The chemical problem here is a mostly helical surface with two characters. Part of it is greasy and aromatic, and beside this lie clusters of positive charge and a few acids. A binder has to fill the greasy part without burying polar groups unpaired, and it must place its own charges next to opposite ones. The target is a TIGR02444 family protein from Gammaproteobacteria, possibly a single domain of it, and the binder is a nanobody whose second and third binding loops (CDR2 and CDR3) do most of the work. Every structure and every verdict on binding below is the output of a computer model judging predicted interfaces; nothing has been measured.

Target sequence: MNLWEFSLSVYGKSGVPDACLTLQNSHGLDVNLVLFCLWLATDSRCLAGAEVEEAIALSNAWRQKMISPLRALRTEMKEWPSEESVSAFSRRTDFEELRNKVKAVELEAERWQQQMLTSLVGRSQTSEDNNLRGFSASLDLIAAQSKSCERAWNESIVFIADAHSDDFGKKVRSVLSPFQSNR

Starting nanobody, numbered sequentially along the chain: QVQLVESGGGSVQAGGSLRLSCAASGNTDSIYTMGWFRQAPGKEREGVAALLPLGGTTYYADSVKGRFTVSLDNAKNTVYLQMNSLKPEDTALYYCAADQFSPGRNWPDDDDYLYWGQGTQVTVSA

This is the structural model for those sequences.
């Protein structure tokens, strides 16, 4: 099961889309990076800290340079130019079709982020992570780039893990338990 | 490329029922969510109901919960919206929408859906 297939599998379970939105909108976490860490953890694997930092840097650069500008363009095309100004170029429906092509490119750029993460794993040495301490450390690195409260988002992570399997959910809950340091 | 065709719109009295259909064709294997949106004149388009993923969890706007039901016929690549206990405020142009999977995209945000039908009119008389 690759990262894309894993992501589809967990999103098929009730409440997972809402948990991912909570991670993104309330905690500022990159859902693709969270799913990437969970995916490696399902196979008892993790990346070294330097390689996790590389995954974060590649993802942030890709999002900043490609995805964000496309979204900003798509948003601007919703507000400007005026309907009358568009009529000077083409029909309004043709302009909306052009905006839809920008939306399609933005969506493809989101998929490319997962491909970049998968490629990084393919060219990296992964470590055994049976106790999921590597997974927890990876999440700490991801969270360090957001202003989120780690306590508040842990339950969303466990919820997604439970959607993969009961056994995996139990393992993730164990490593993210309330007895662990919040640092 | 995916094409969506809505049908089943029409005029009914308040308290009546309608069933909308949305048939998907083209590269339907790429579709992981389908939903219904509506737009009343002079209003913004709003989410009504969705399957996310297809064959999975159903989502509903609070204003239609308990009255509307979204369902899927996989054999026909068709999503239905059963609308019961219709009210005049349900009068709108109803759109079928579909999208490929992308983590972090949101129902009910219409800007997160790539494929759209042309819409079918529903009119509910007082």
């Amino acid at each position: 099961m690759n990262l894309w297939e894993f992501s589809l599998s967990v999103y098929g379970k009730s409440g997972v889309p809402d948990a991912c939105l909570t991670l993104q909108n309330s905690h500022g976490l990159d859902v693709n990076l969270v799913l990437f860490c969970l995916w490696l953890a399902t196979d008892s694997r993790c990346l070294a800290g330097a390689e996790v930092e590389e995954a974060i840097a590649l993802s942030n650069a890709w999002r900043q340079k490609m995805i964000s500008p496309l979204r900003a363009l798509r948003t601007e095309m919703k507000e400007w130019p005026s309907e009358e100004s568009v009529s000077a170029f083409s029909r309004r429906t043709d302009f909306e079709e052009l905006r839809n092509k920008v939306k399609a490119v933005e969506l493809e750029a989101e998929r490319w982020q997962q491909q970049m993460l998968t490629s990084l794993v393919g060219r990296s040495q992964t470590s055994e992570d049976n106790n999921l301490r590597g997974f927890s450390a990876s999440l700490d690195l991801i969270a360090a780039q957001s202003k989120s409260c780690e306590r508040a988002w842990n339950e969303s992570i466990v919820f997604i893990a439970d959607a993969h399997s009961d056994d995996f959910g139990k393992k993730v809950r164990s490593v993210l338990s309330p007895f662990q340091s919040n640092r | 490329q995916v094409q969506l065709v809505e049908s089943g719109g029409g005029s009914v009295q308040a308290g009546g029922s309608l069933r909308l259909s949305c048939a998907a064709s083209g590269n339907t294997d790429s579709i992981y969510t389908m939903g219904w949106f509506r737009q009343a004149p002079g209003k913004e388009r709003e989410g009504v109901a969705a399957l996310l993923p297809l064959g999975g969890t159903t989502y509903y706007a609070d204003s239609v919960k308990g009255r509307f039901t979204v369902s899927l016929d996989n054999a026909k690549n068709t999503v239905y919206l059963q609308m019961n206990s219709l009210k005049p405020e349900d009068t709108a142009l109803y759109y079928c929408a579909a999208d490929q999977f992308s983590p972090g995209r949101n129902w009910p945000d219409d800007d997160d859906y790539l494929y759209w039908g042309q819409g079918t009119q529903v009119t509910v008389s007082a």

In the starting model, binder F101, in CDR3, sits among target W4, S7, L8 and Y11. Binder L52, in CDR2, rests on target P17. Binder R105 pairs with target E106, and binder D111 pairs with target R74, K78 and R99. This design is the first incumbent, and each trial alters whichever design holds that place.

Trial 1 makes two changes, Y59H/L114K, and is predicted to be strongly damaging, so the incumbent stays. Y59, in CDR2, only grazes target G15, P17 and D18, while L114, late in CDR3, lies against target K103 and A104. Neither replacement is placed with confidence. A likely inference is that lysine at 114 brings positive charge towards K103, but the two changes are not separated.

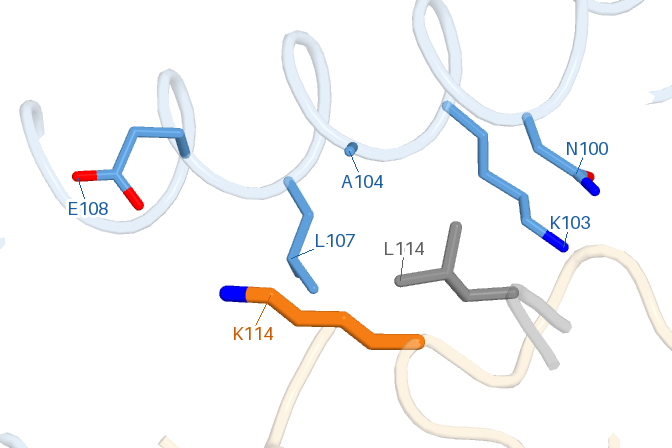
L114K in the binder, with the old side chain gray, the new one orange, and target residues N100, K103, A104, L107 and E108 blue. The close-ups each come from a single predicted structure, whose polar contacts are dashed; some don't hold up in repeat predictions, and the text doesn't count them.

Trial 2 pairs L52V in CDR2 with F101I in CDR3. Computed binding goes down, and the incumbent is kept. L52 covers target P17, and F101 fills the pocket of W4, S7, L8 and Y11; the model cannot settle either new side chain. Both are smaller, and isoleucine also lacks the aromatic ring, which may leave the greasy surface less well filled. Which change costs more is unknown.

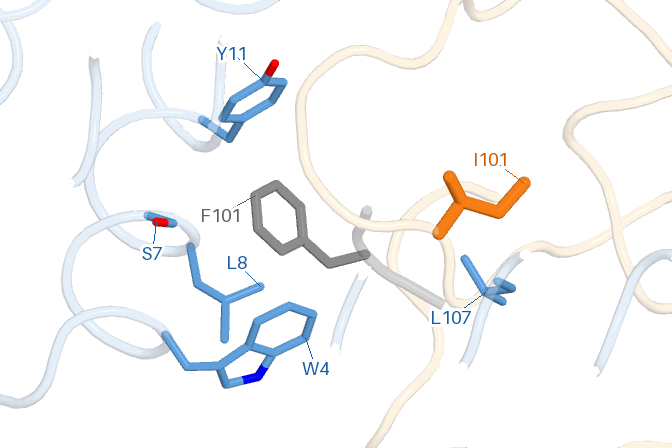
F101I in the binder, laid onto the earlier design's pose, near target W4, S7, L8, Y11 and L107.

Trial 3 tests S102D, in the middle of CDR3. It is predicted to impair binding and is not carried forward. The serine makes only slight contact with target L107 and E110, and the aspartate has no reliable position. Placing a negative charge near target E110 probably invites repulsion.

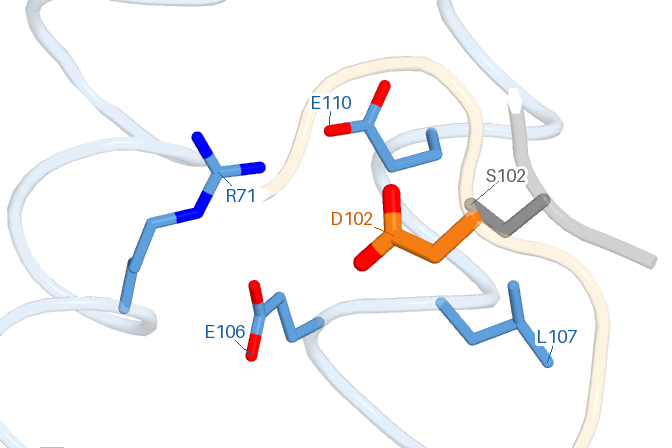
S102D in the binder, with target R71, E106, L107 and E110.

Trial 4 changes a neighbouring CDR3 residue, G104N, and is predicted to improve binding; it becomes the incumbent. The glycine offers only its backbone, which hydrogen-bonds to target Y11 and Q24. The asparagine adds a side chain that lies against Q24, a polar partner for a polar group. Elsewhere, the side chain of binder Y32 now hydrogen-bonds to the backbone of target L8 and G12, and L52 gains contact with Y11.

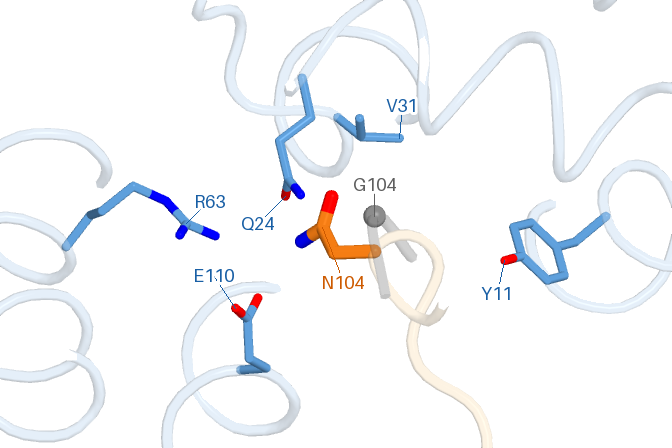
G104N in the binder, with target Y11, Q24, V31, R63 and E110.

Trial 5 strips a side chain from CDR2 with L52G. Predicted binding is weaker, and the incumbent remains. Leucine lies against target Y11 and P17, whereas glycine keeps no lasting contact. Binder Y32 also loses its hydrogen bonds to L8 and G12. The simplest inference is that greasy contact has been given up, and the gain of binder P53 against Y11 does not make up for it.

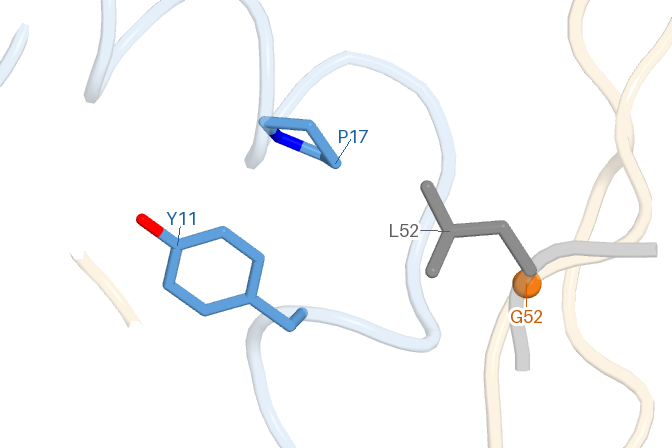
L52G in the binder, with target Y11 and P17.

Trial 6 turns to N106Y, further along CDR3, and is predicted to bind more weakly, so it is dropped. Both asparagine and tyrosine touch target L21. What disappears lies elsewhere: binder P53 leaves target G12, and the backbone of R105 loses its hydrogen bond to Y11. The larger ring may disturb its surroundings more than it helps at L21.

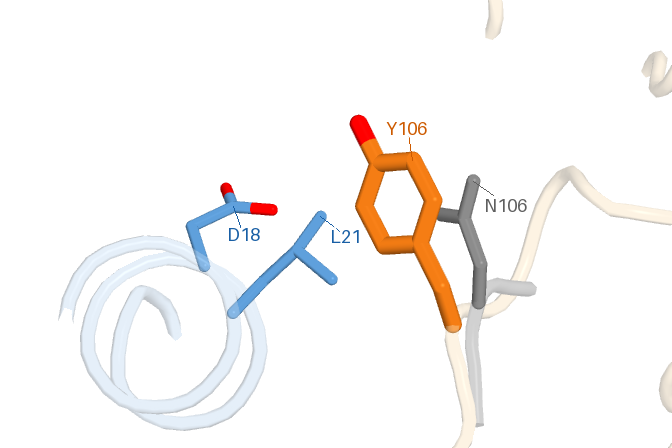
N106Y in the binder, with target D18 and L21.

Trial 7 keeps that tyrosine and adds another in CDR2: G55Y/N106Y. The pair is predicted to be tolerated, with binding about level with the incumbent, which is retained. G55 has no steady partner, but Y55 reaches target L8, S9 and G12. Since N106Y alone is predicted to be harmful, Y55 may be offsetting its cost, an inference that fits the new contacts.

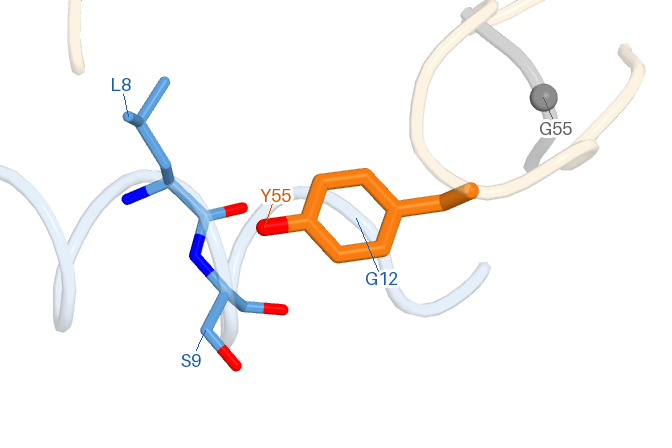
G55Y in the binder, with target L8, S9 and G12.

Trial 8 returns to position 106 with N106D, a change close in size but not in charge. It is predicted to be severely damaging, and the incumbent stands. The aspartate still touches target L21, so the listed contacts do not explain the loss. Its negative charge, close to the target's acidic D18, is a plausible cause.

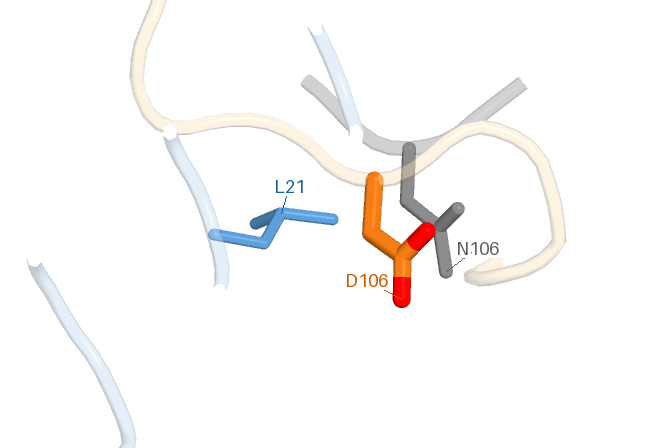
N106D in the binder, with target L21.

Trial 9 combines G55Y with D99M, at the start of CDR3. Computed binding goes up by a large margin, and the pair becomes the incumbent. Y55 again covers target L8, S9 and G12, and its side chain hydrogen-bonds to the backbone of S9. D99 had only brushed L107, and M99 holds no steady contact. The contacts therefore point towards Y55, but D99M is never tried alone and may contribute.

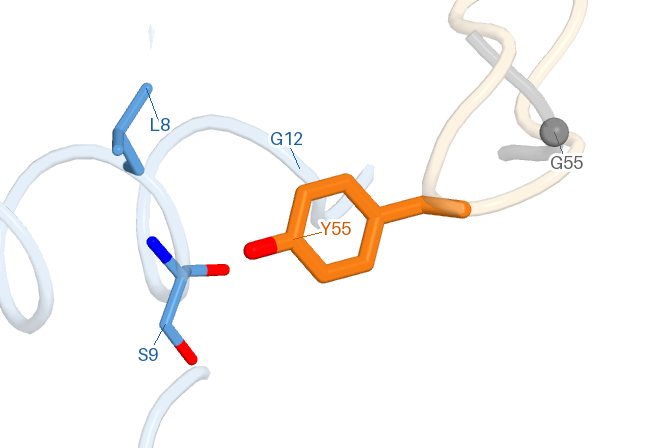
G55Y in the binder, with target L8, S9 and G12.

Trial 10 puts a positive charge at 106 with N106R. It is predicted to impair binding, and the incumbent is unchanged. In the current design N106 touches target P17 and L21 and hydrogen-bonds to D18; the arginine keeps only L21. Despite its attractive charge, it forms no listed link to D18, so the longer side chain may simply fit less well than the compact amide.

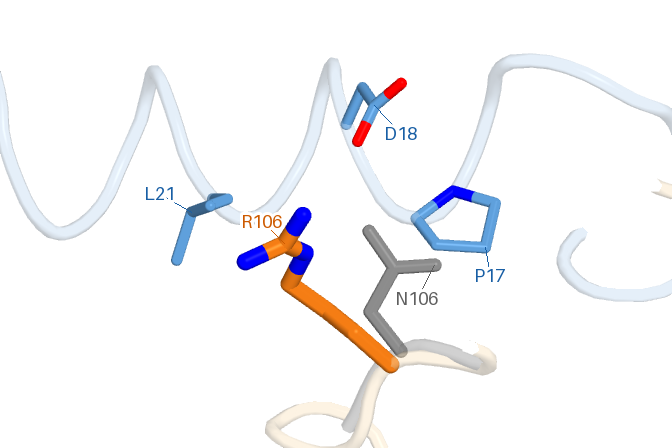
N106R in the binder, with target P17, D18 and L21.

Trial 11 revisits position 102 with S102G. The change is predicted to be advantageous and is carried forward. Glycine, like serine, has only slight contact, now with target Y11 and L107. The benefit seems to come through its neighbours: binder Q100 settles on L107, P103 on E110 and N104 on L21. Losing a small polar side chain may let the loop sit closer.

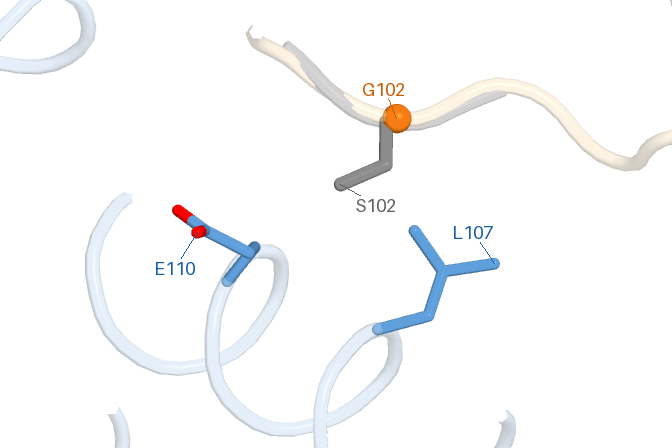
S102G in the binder, with target L107 and E110.

Trial 12 goes the other way in size, with G102F. It is predicted to bind more weakly, leaving the incumbent in place. The phenylalanine does gain target L107, but binder Q100 gives up that same residue, and P103 leaves W4 and E110. The bulk probably displaces neighbours that were already well placed.

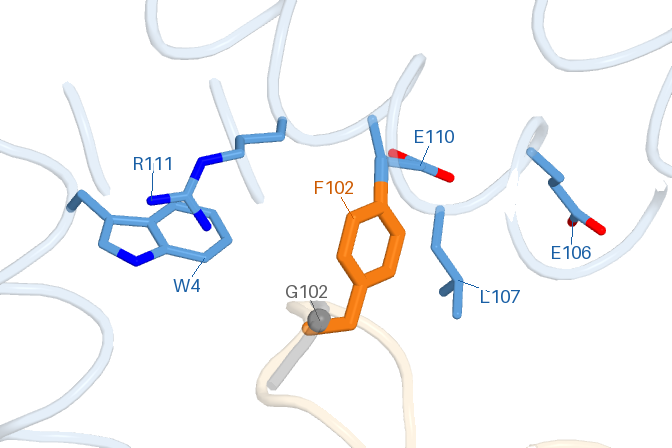
G102F in the binder, with target W4, E106, L107, E110 and R111.

Trial 13 joins Y59N in CDR2 to G102I in CDR3 and is predicted to be highly damaging; it is rejected. Y59, which now lies against target S14, becomes an asparagine without a steady partner. I102 gains L107, while binder Y32 loses its hydrogen bonds to L8 and G12. Lost aromatic surface at 59 and added bulk at 102 could both matter, and the trial cannot divide the blame.

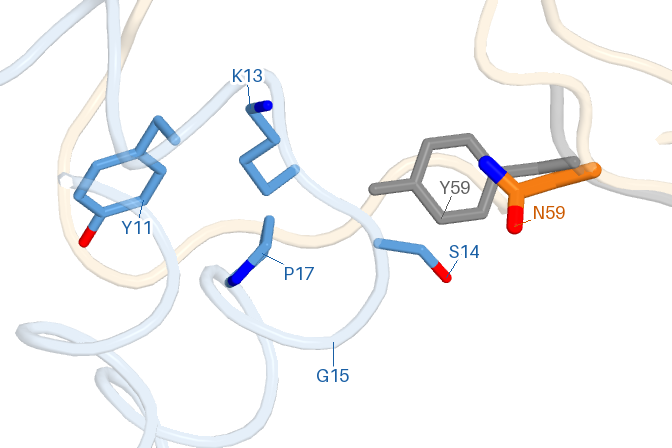
Y59N in the binder, with target Y11, K13, S14, G15 and P17.

Trial 14 makes Q100L, near the start of CDR3. Predicted binding is essentially unchanged, and the incumbent is kept. Both side chains rest on target L107, and binder R105 also comes to touch it. Leucine suits a greasy neighbour, yet the glutamine appears to cover L107 about as well.

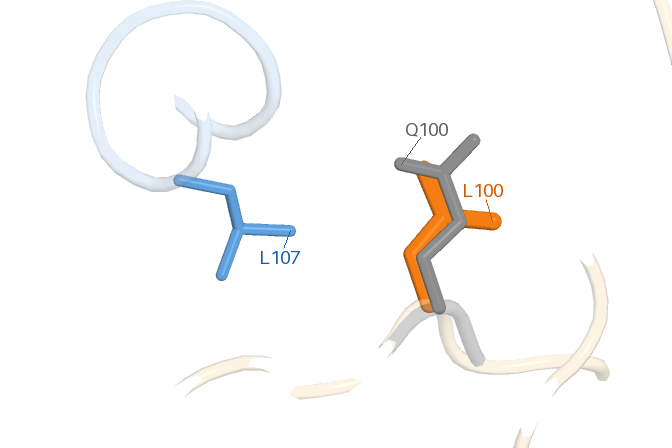
Q100L in the binder, with target L107.

Trial 15 tries G102L, and computed binding goes down sharply, so the glycine stays. Leucine touches target L107 and E110, more than glycine does. Meanwhile binder P103 leaves W4 and E110, and N104 leaves L21. As with phenylalanine, the new contact seems to be bought by crowding the rest of the loop.

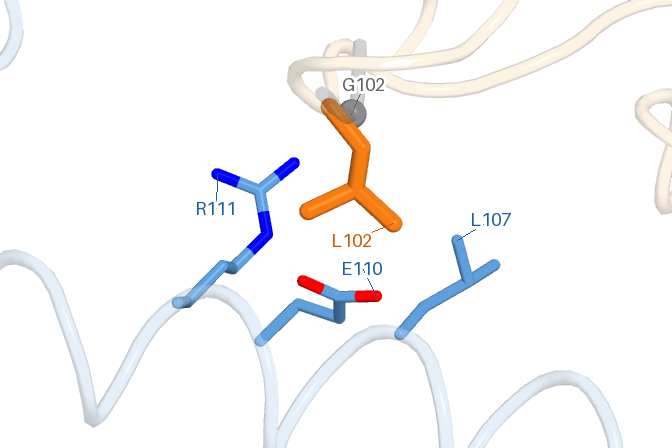
G102L in the binder, with target L107, E110 and R111.

Trial 16 alters two CDR3 residues, F101A/R105L, and is predicted to be greatly damaging; the incumbent holds. F101 touches target W4, S7, L8 and Y11, but A101 keeps only L8. R105 forms salt bridges with E106 and E110, while L105 moves onto Y11 and P17. A large aromatic contact and a charge pairing vanish together, and either loss could weigh heavily.

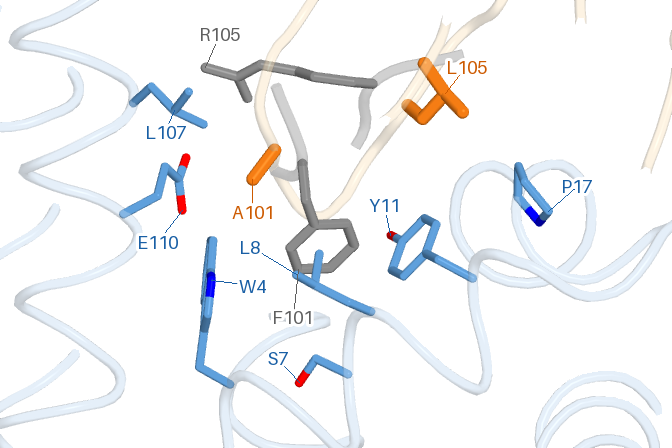
F101A/R105L in the binder, with target W4, S7, L8, Y11, P17, L107 and E110.

Trial 17 changes Y113L, near the end of CDR3. It is predicted to impair binding severely and is not adopted. The listed contact of Y113 is a hydrogen bond from its backbone to target K103, which leucine could in principle also make. The model finds no dependable position for L113, and the contacts do not say why the tyrosine side chain matters.

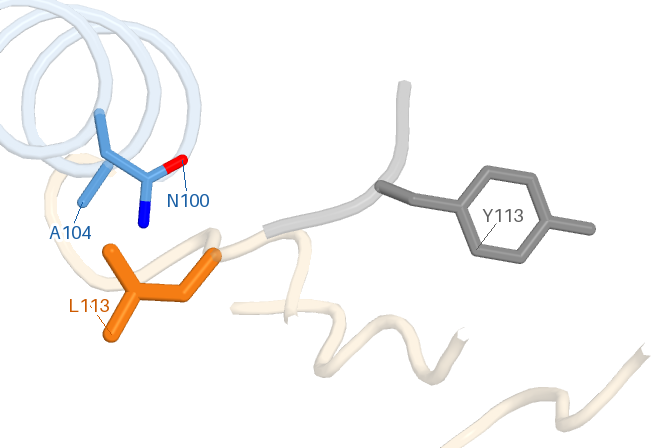
Y113L in the binder, laid onto the earlier design's pose, near target N100 and A104.

The overall best is therefore the design from trial 11, which carries G55Y, D99M, S102G and G104N and is predicted to bind far more tightly than the start.

Best design: QVQLVESGGGSVQAGGSLRLSCAASGNTDSIYTMGWFRQAPGKEREGVAALLPLYGTTYYADSVKGRFTVSLDNAKNTVYLQMNSLKPEDTALYYCAAMQFGPNRNWPDDDDYLYWGQGTQVTVSA

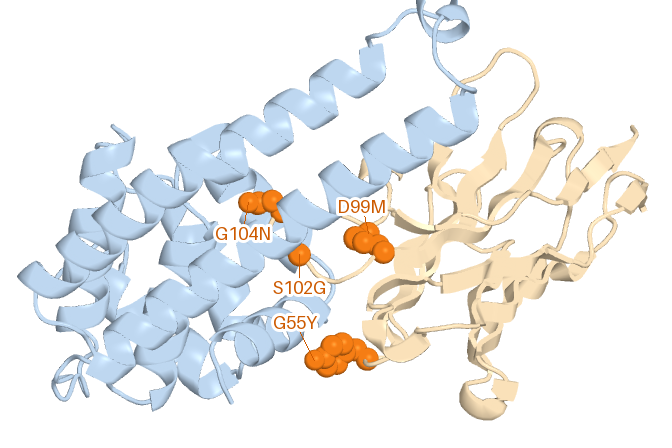
The whole complex, with the target pale blue, the binder pale orange, and the side chains that differ from the start as orange spheres.

The predictions favor a binder that fills the greasy surface around target W4, L8, Y11 and P17 with large side chains: an aromatic at 101, leucine at 52 and tyrosine at 55. L52G supports the leucine on its own, whereas the cases for F101 and Y55 rest on paired changes. Position 104 favors asparagine, facing Q24. Position 106 also favors asparagine, near D18 and L21, over tyrosine, aspartate or arginine. At 102 glycine is best, and both acid and bulk are best avoided. Position 100 accepts glutamine or leucine against L107.

Charge should be matched. An arginine at 105 suits E106 and E110, and an acid at 111 suits R74, R99 and K103, though R105 is tested only alongside F101 and D111 not at all. Lysine at 114, facing K103, looks unwise, with the doubt that it came with Y59H. Tyrosine is the safer choice at 113, for reasons the contacts leave open, and probably at 59, where both replacements came with other changes.